Side-chain swaps in a minibinder against a Pseudomonas MqsA family antitoxin

The surface covered by this binder ran from a cysteine-rich loop, across a few short strands, to a helix lined with isoleucines and a neighbouring glycine-proline loop. It belonged to the target, a type II toxin-antitoxin system antitoxin of the MqsA family from Pseudomonas. Every structure and binding outcome here came from computation rather than experiment.

Target sequence: MKKSPESRAKCPNCGANDTLTEFTNETREFGPRGHKHTVSNLSGLRCDFCDEVIYSEESISDISSIIDELAIRRNANLVRHVRKDVLNLTQKDAVNLLSGGGHNAFSRYEKGLTPVPKPLMVLIKLLEKNPNLLDDIKKLRIA

Starting binder, 89 residues: DEEEVELFENILKQKLNQFVASEFKDVKDKEQGKKFIKKAVEAIKKDYKKAMKALKEAGASKKEKNKLTSVVVKRVLKVLKILKKKLKQ

Predicted starting complex, target first:
């Protein structure tokens, strides 16, 4: 094992000296079951005494982006669920009735490729709780 | 759920650990120690707020949200203990 100047520092978790060993090229999964995120090329220091990991700045940046990605995915999953399972609409119908825009808009929202606009998210959440409002929406005339 | 809370706990812990590993060696006196703790809290504050927002949107219980806060507080207190020991030397 090769020790760097940083590996000679005190462990920030247990305070032990000279217990930090460098690692590189690790792959680890983060996140809840069903929505795991794989992060590769992780590097940092591991304490030989308490097993605490201290990721490099680059690795921490990659890991912390998962928080933003979970929010996008949660919204995408809710939109798909409400469209498909609650309202029984095709993606085309959902564009025509709910969102407008291009014919692929709901496909992009449901894949998490485009953030769902706040007004549409509010509408989706209302329809989740009150699916019969869809009949009222179908009667509306919007230019 | 418990696995999502564990993810956010891990992320916040790692951010604090990285900050401590990079900055702690430069702390030589009480004034630098106070500044270090303030910086450590600020370093994780943004991600803490993001995680709490994500848990709220996921329908996390108050108990689950309190667990995340408790983990962060415990980590800061552990850093304080190590800092106090360093400054007595």
């Amino acid at each position: 094992m090769k020790k760097s100047p940083e590996s000679r520092a005190k462990c920030p978790n247990c305070g032990a000296n000279d217990t930090l060993t460098e690692f590189t090229n690790e792959t680890r999964e983060f996140g809840p079951r069903g929505h795991k995120h794989t992060v590769s090329n992780l590097s940092g220091l591991r304490c030989d005494f308490c097993d605490e990991v201290i990721y490099s700045e680059e690795s921490i940046s990659d890991i912390s982006s998962i928080i933003d990605e979970l929010a996008i995915r949660r919204n995408a999953n809710l939109v798909r669920h409400v469209r498909k399972d609650v309202l029984n609409l095709t993606q085309k119908d959902a564009v025509n009735l709910l969102s407008g825009g291009g014919h692929n808009a709901f496909s992009r929202y449901e894949k998490g490729l485009t953030p769902v606009p706040k007004p549409l998210m509010v509408l989706i959440k209302l329809l989740e709780k009150n699916p019969n409002l869809l009949d009222d929406i179908k009667k509306l005339r919007i230019a | 759920d418990e696995e999502e809370v564990e993810l956010f706990e891990n992320i916040l812990k790692q951010k604090l650990n990285q900050f401590v590993a990079s900055e702690f060696k430069d702390v030589k006196d009480k004034e630098q120690g106070k500044k270090f703790i303030k910086k450590a809290v600020e370093a994780i504050k943004k991600d803490y707020k993001k995680a709490m927002k994500a848990l709220k949107e996921a329908g996390a219980s108050k108990k689950e949200k309190n667990k995340l806060t408790s983990v962060v507080v415990k980590r800061v207190l552990k850093v304080l203990k190590i800092l106090k020991k360093k400054l007595k030397q």

Each candidate was made from the best design so far, called the baseline, and compared with it. Swaps always refer to binder residues.

1. With I11W and Q14I, the binder was predicted to hold the target less tightly. These swaps in its first helix added a bulky ring and removed a polar amide. Neither the starting design nor the candidate could be placed reliably on the target, so contacts offered no explanation, and both swaps were dropped.

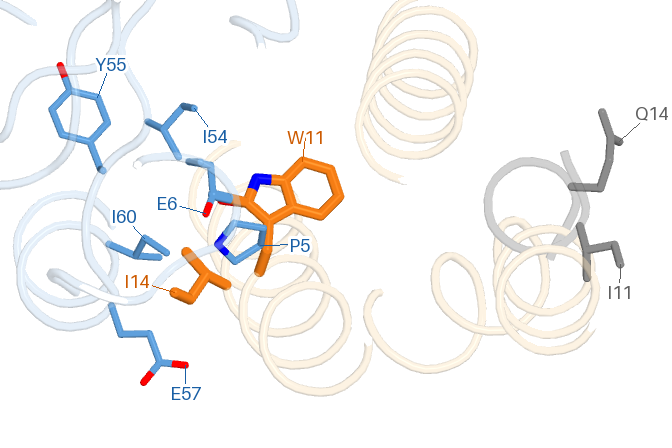
I11W and Q14I near target I54, Y55 and I60, with the old binder laid onto the new pose, old side chains in gray, new ones in orange and target residues in blue. The close-ups each come from a single predicted structure, whose polar contacts are dashed; the discussion ignores those that don't recur across predictions.

2. Under the K78R variant, the modelled interaction was essentially unaffected. The arginine, in the binder's third helix, lay against target N13 and hydrogen-bonded to its backbone. The starting design had no dependable pose to compare this with, and it remained the baseline.

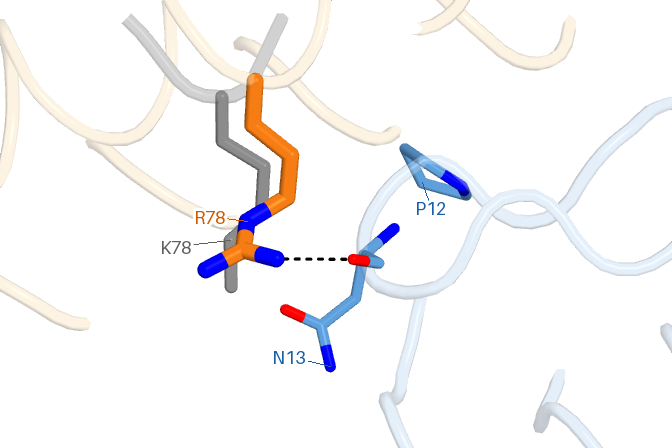
K78R beside target P12 and N13.

3. The computed outcome of Q18R was a more stable complex. Where the binder's placement had been uncertain, its first-helix R18 now formed a salt bridge with target E6 and rested on target I54 and I60. Arginine carries a positive tip on a long hydrocarbon stem, which probably suited this mix of acidic and oily surface. Q18R entered the baseline.

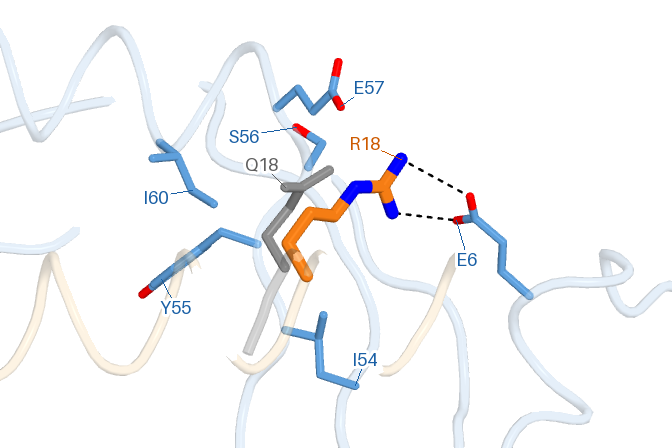
Q18R among target E6, I54, Y55 and I60.

4. E4D with A58Y was expected to weaken binding. In the baseline, binder E4 formed a salt bridge with target R74, and A58 in the binder's second helix lay against the same arginine. The candidate had no reliable pose. Aspartate may have been too short or tyrosine too large, but their effects could not be separated. Neither was kept.

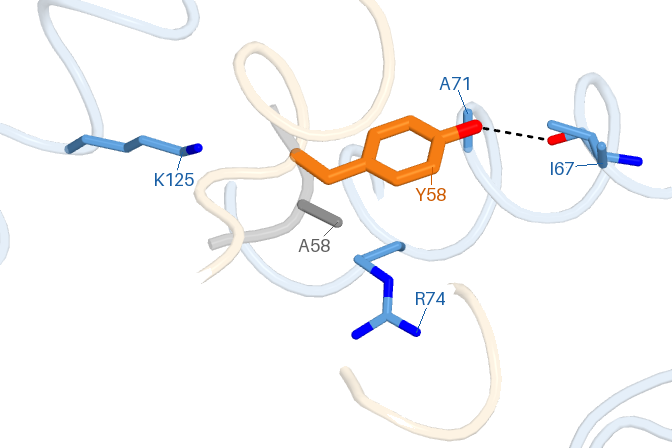
A58Y near target I67, A71, R74 and K125.

5. With E6F, the binder appeared in the model to bind far more tightly. Its first-helix glutamate had made no lasting contact, whereas phenylalanine settled against target F30, G31 and P32. An aromatic ring can bury much nonpolar surface against such residues, which likely explained the gain. Nearby contacts also shifted: binder E2 reached target P32, binder E3 exchanged the backbone of target R33 for target H35 and H37, and binder L7 left target F30. E6F joined Q18R in the baseline.

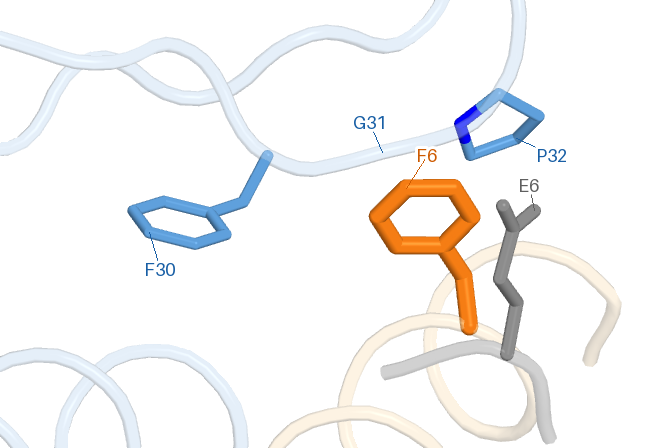
E6F beside target F30, G31 and P32.

6. Under the V20Q variant, interaction with the target was predicted to be strongly disfavoured. Binder V20, in the first helix, had rested on P12 in the target's cysteine-rich loop, and with glutamine the pose became uncertain. A longer, polar side chain was presumably a poor partner for the nonpolar proline ring. Valine stayed.

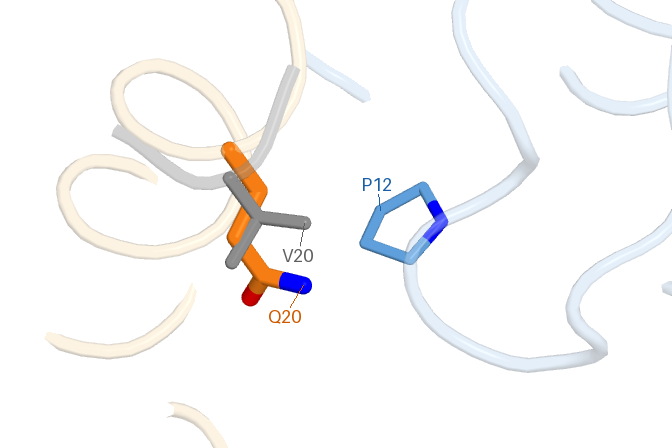
V20Q beside target P12.

7. K13R left the computed stability of the complex about the same. Lysine and arginine at this first-helix position each formed a salt bridge with target E52, suggesting that either positive group could serve. The baseline did not change.

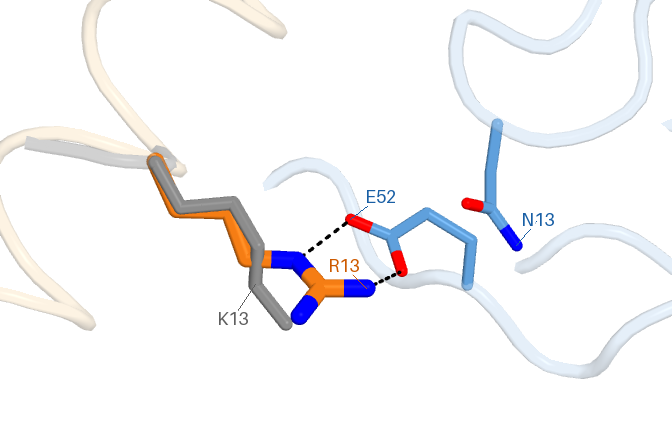
K13R near target N13 and E52.

8. F6G with F8K was expected to weaken binding greatly. Binder F6 had covered target F30, G31 and P32, while binder F8 had leaned on target I67. Without these rings, no trustworthy pose emerged. Glycine offers no side chain and tends to loosen helices, and lysine brought charge to a nonpolar contact, so either could have contributed. Both were discarded.

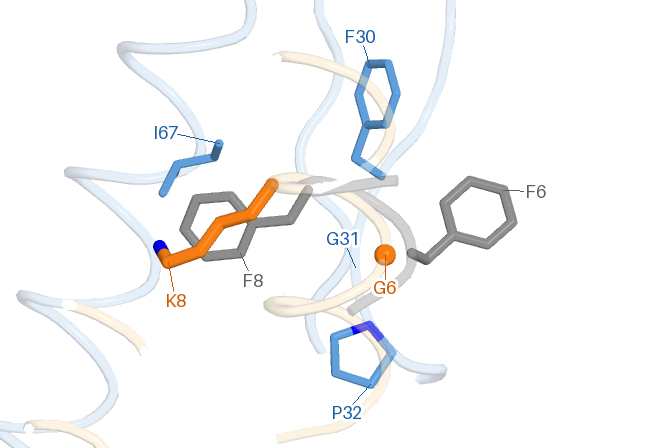
F6G and F8K with target F30, G31, P32 and I67.

9. With E4I, the binder was predicted to bind less tightly. The glutamate's salt bridge to target R74 gave way to an isoleucine that only grazed target L70 and R74. The swap seemed to surrender a useful polar interaction for very little packing, and the baseline kept E4.

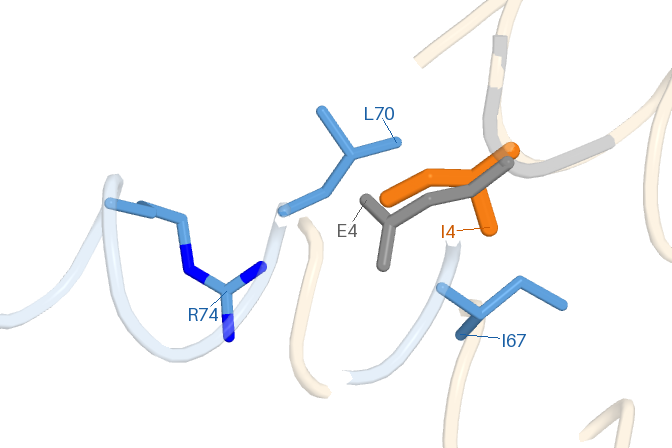
E4I near target I67, L70 and R74.

10. Under the L7E variant, the modelled interaction was heavily disfavoured. Binder L7 had nestled against I66 and I67 on the target helix, but the candidate could not be positioned with confidence. Burying a carboxylate against isoleucines strips it of water without supplying a partner, a plausible reason for the loss. Leucine was retained.

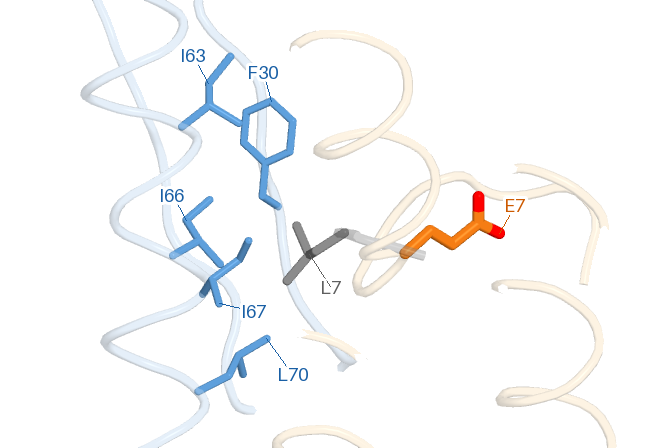
L7E among target F30, I63, I66, I67 and L70.

11. The computed outcome of E3S was a much less stable complex. Binder E3 had lain along target P32, H35 and L70 and hydrogen-bonded to target H37. Serine only hydrogen-bonded to the backbone of target H35, and binder L7 replaced binder F6 against target F30. Serine was probably too short to do the glutamate's combined job of packing and bonding, and it was not kept.

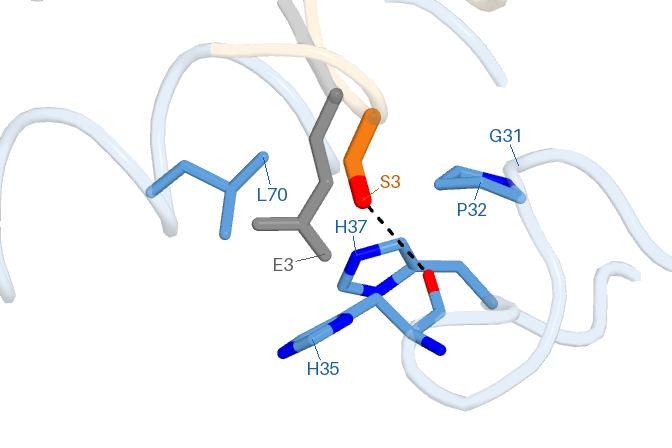
E3S near target P32, H35, H37 and L70.

12. I11H was expected to leave binding much as it was. Binder I11 had contacted target I60, I63 and S64. Histidine touched only S64 of these but added a hydrogen bond to it, while elsewhere binder I82 lost target N13. The new polar bond may have offset the lost packing. Isoleucine stayed in the baseline.

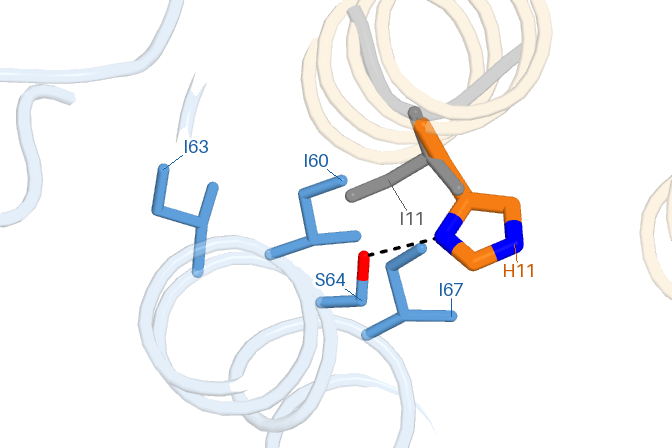
I11H beside target I60, I63 and S64.

13. With K78F, the binder appeared in the model to bind far less tightly. Lysine had both touched and hydrogen-bonded to target N13. Phenylalanine lay against target P12 and N13 without that bond, and binder I82 lost contact with target N13 and G15. Since arginine had been tolerated here in the starting design, this loop seemed to prefer a flexible hydrogen-bond donor to a rigid ring. The swap was rejected.

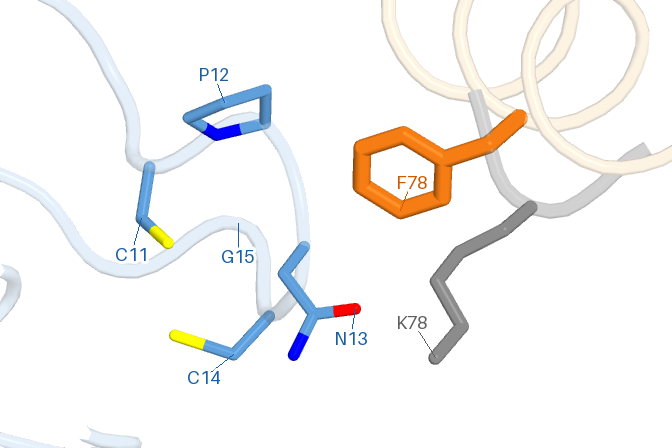
K78F beside the target loop from C11 to G15.

14. Under the variant combining E4Q and A21V, the predicted interaction was about unchanged. Binder Q4 held target R74 by a hydrogen bond in place of the salt bridge. Binder A21 had only brushed target A9 and I54, whereas valine packed against both and against target E6. Elsewhere, binder K13 lost its salt bridge to target E52, and binder R18 and K78 lost packing on target E57 and N13, respectively. Gains and losses may have cancelled, and the baseline stood.

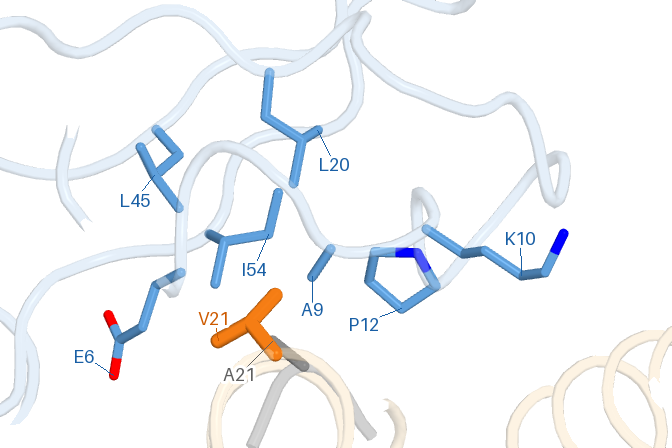
A21V among target E6, A9, K10, P12 and I54.

15. V20L destabilized the computed complex. Leucine still sat on target P12, as valine had, while binder K15 gained contact with target I60 and binder I82 lost target N13. These contacts did not clearly explain the decline. Taken with V20Q, it suggested that compact size mattered here as well as nonpolar character. Valine again stayed.

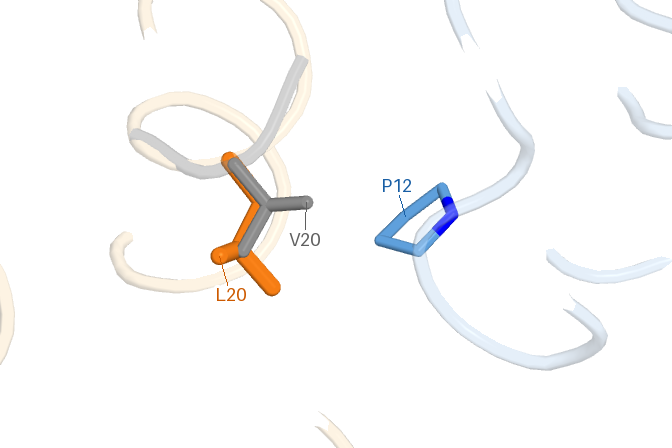
V20L next to target P12.

16. F6W with Q14T was expected to weaken binding sharply. Tryptophan kept target G31 and P32 but ceded target F30 to binder L7. Binder Q14 had hydrogen-bonded to the backbone of target V53 and Y55 while touching target Y55 and I60; threonine packed on target I54, Y55 and I60 without those bonds. Binder N17 also lost its bond to the target V53 backbone, and binder E3 and R18 slipped off target P32 and I60, respectively. An oversized ring, a polar side chain too short to reach the strand, or both could have been responsible. Neither swap was kept.

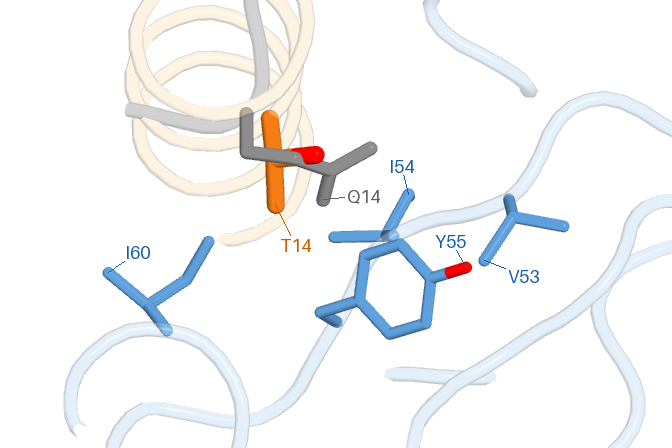
Q14T beside target V53, I54, Y55 and I60.

17. With K13R and A21V, the binder was predicted to bind more tightly. Arginine preserved the salt bridge to target E52, and valine turned alanine's glancing contact into packing on target E6, A9 and I54, although binder R18 left target E57 and binder I82 left target N13. Because K13R alone had been neutral, valine seemed to supply the gain, at least with arginine present. Both swaps entered the baseline.

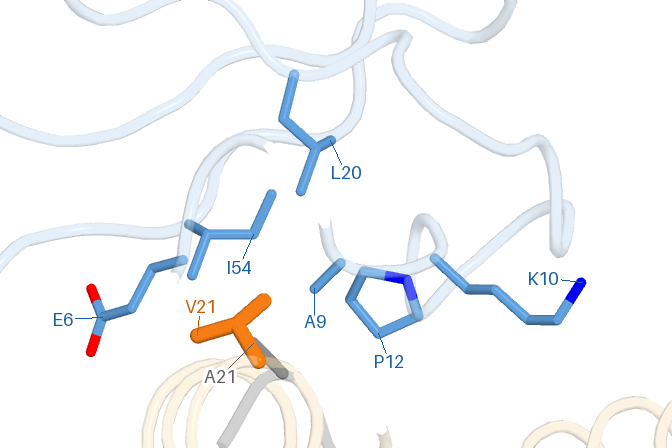
A21V surrounded by target E6, A9, K10, P12, L20 and I54.

The best design overall was candidate 17, which carried E6F, K13R, Q18R and A21V. It had a confidently modelled interface and was predicted to bind far better than the starting design.

Final sequence: DEEEVFLFENILRQKLNRFVVSEFKDVKDKEQGKKFIKKAVEAIKKDYKKAMKALKEAGASKKEKNKLTSVVVKRVLKVLKILKKKLKQ

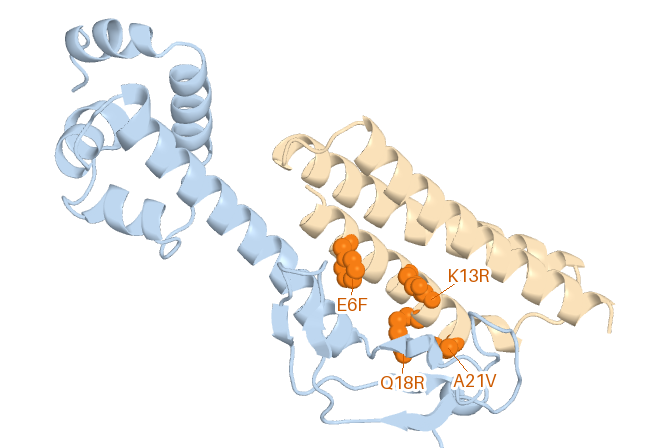
The whole final complex, with the target in pale blue, the binder in pale orange and the side chains that differ from the start as orange spheres.

The predictions favoured a binder whose first helix carried most of the interface. Its nonpolar contacts were best served by phenylalanine at position 6 against target F30 to P32, leucine at 7 against target I66 and I67, and compact valines at 20 and 21 against target P12, A9 and I54. Binder F8 also covered target I67, though it was never changed alone, and position 11 accepted either isoleucine or histidine.

At polar sites, the predictions favoured long side chains matched to their partners: glutamate at binder positions 3 and 4 for target H37 and R74, a positive charge at 13 for target E52, arginine at 18 for target E6, and a flexible donor at 78, in the third helix, for target N13. Binder Q14 and N17 bonded to the backbone of a target strand, although their separate worth was not established. The predictions went against charged or polar groups at binder positions 7 and 20, extra bulk at 20, a short side chain at 3, and nonpolar replacements at 4 and 78.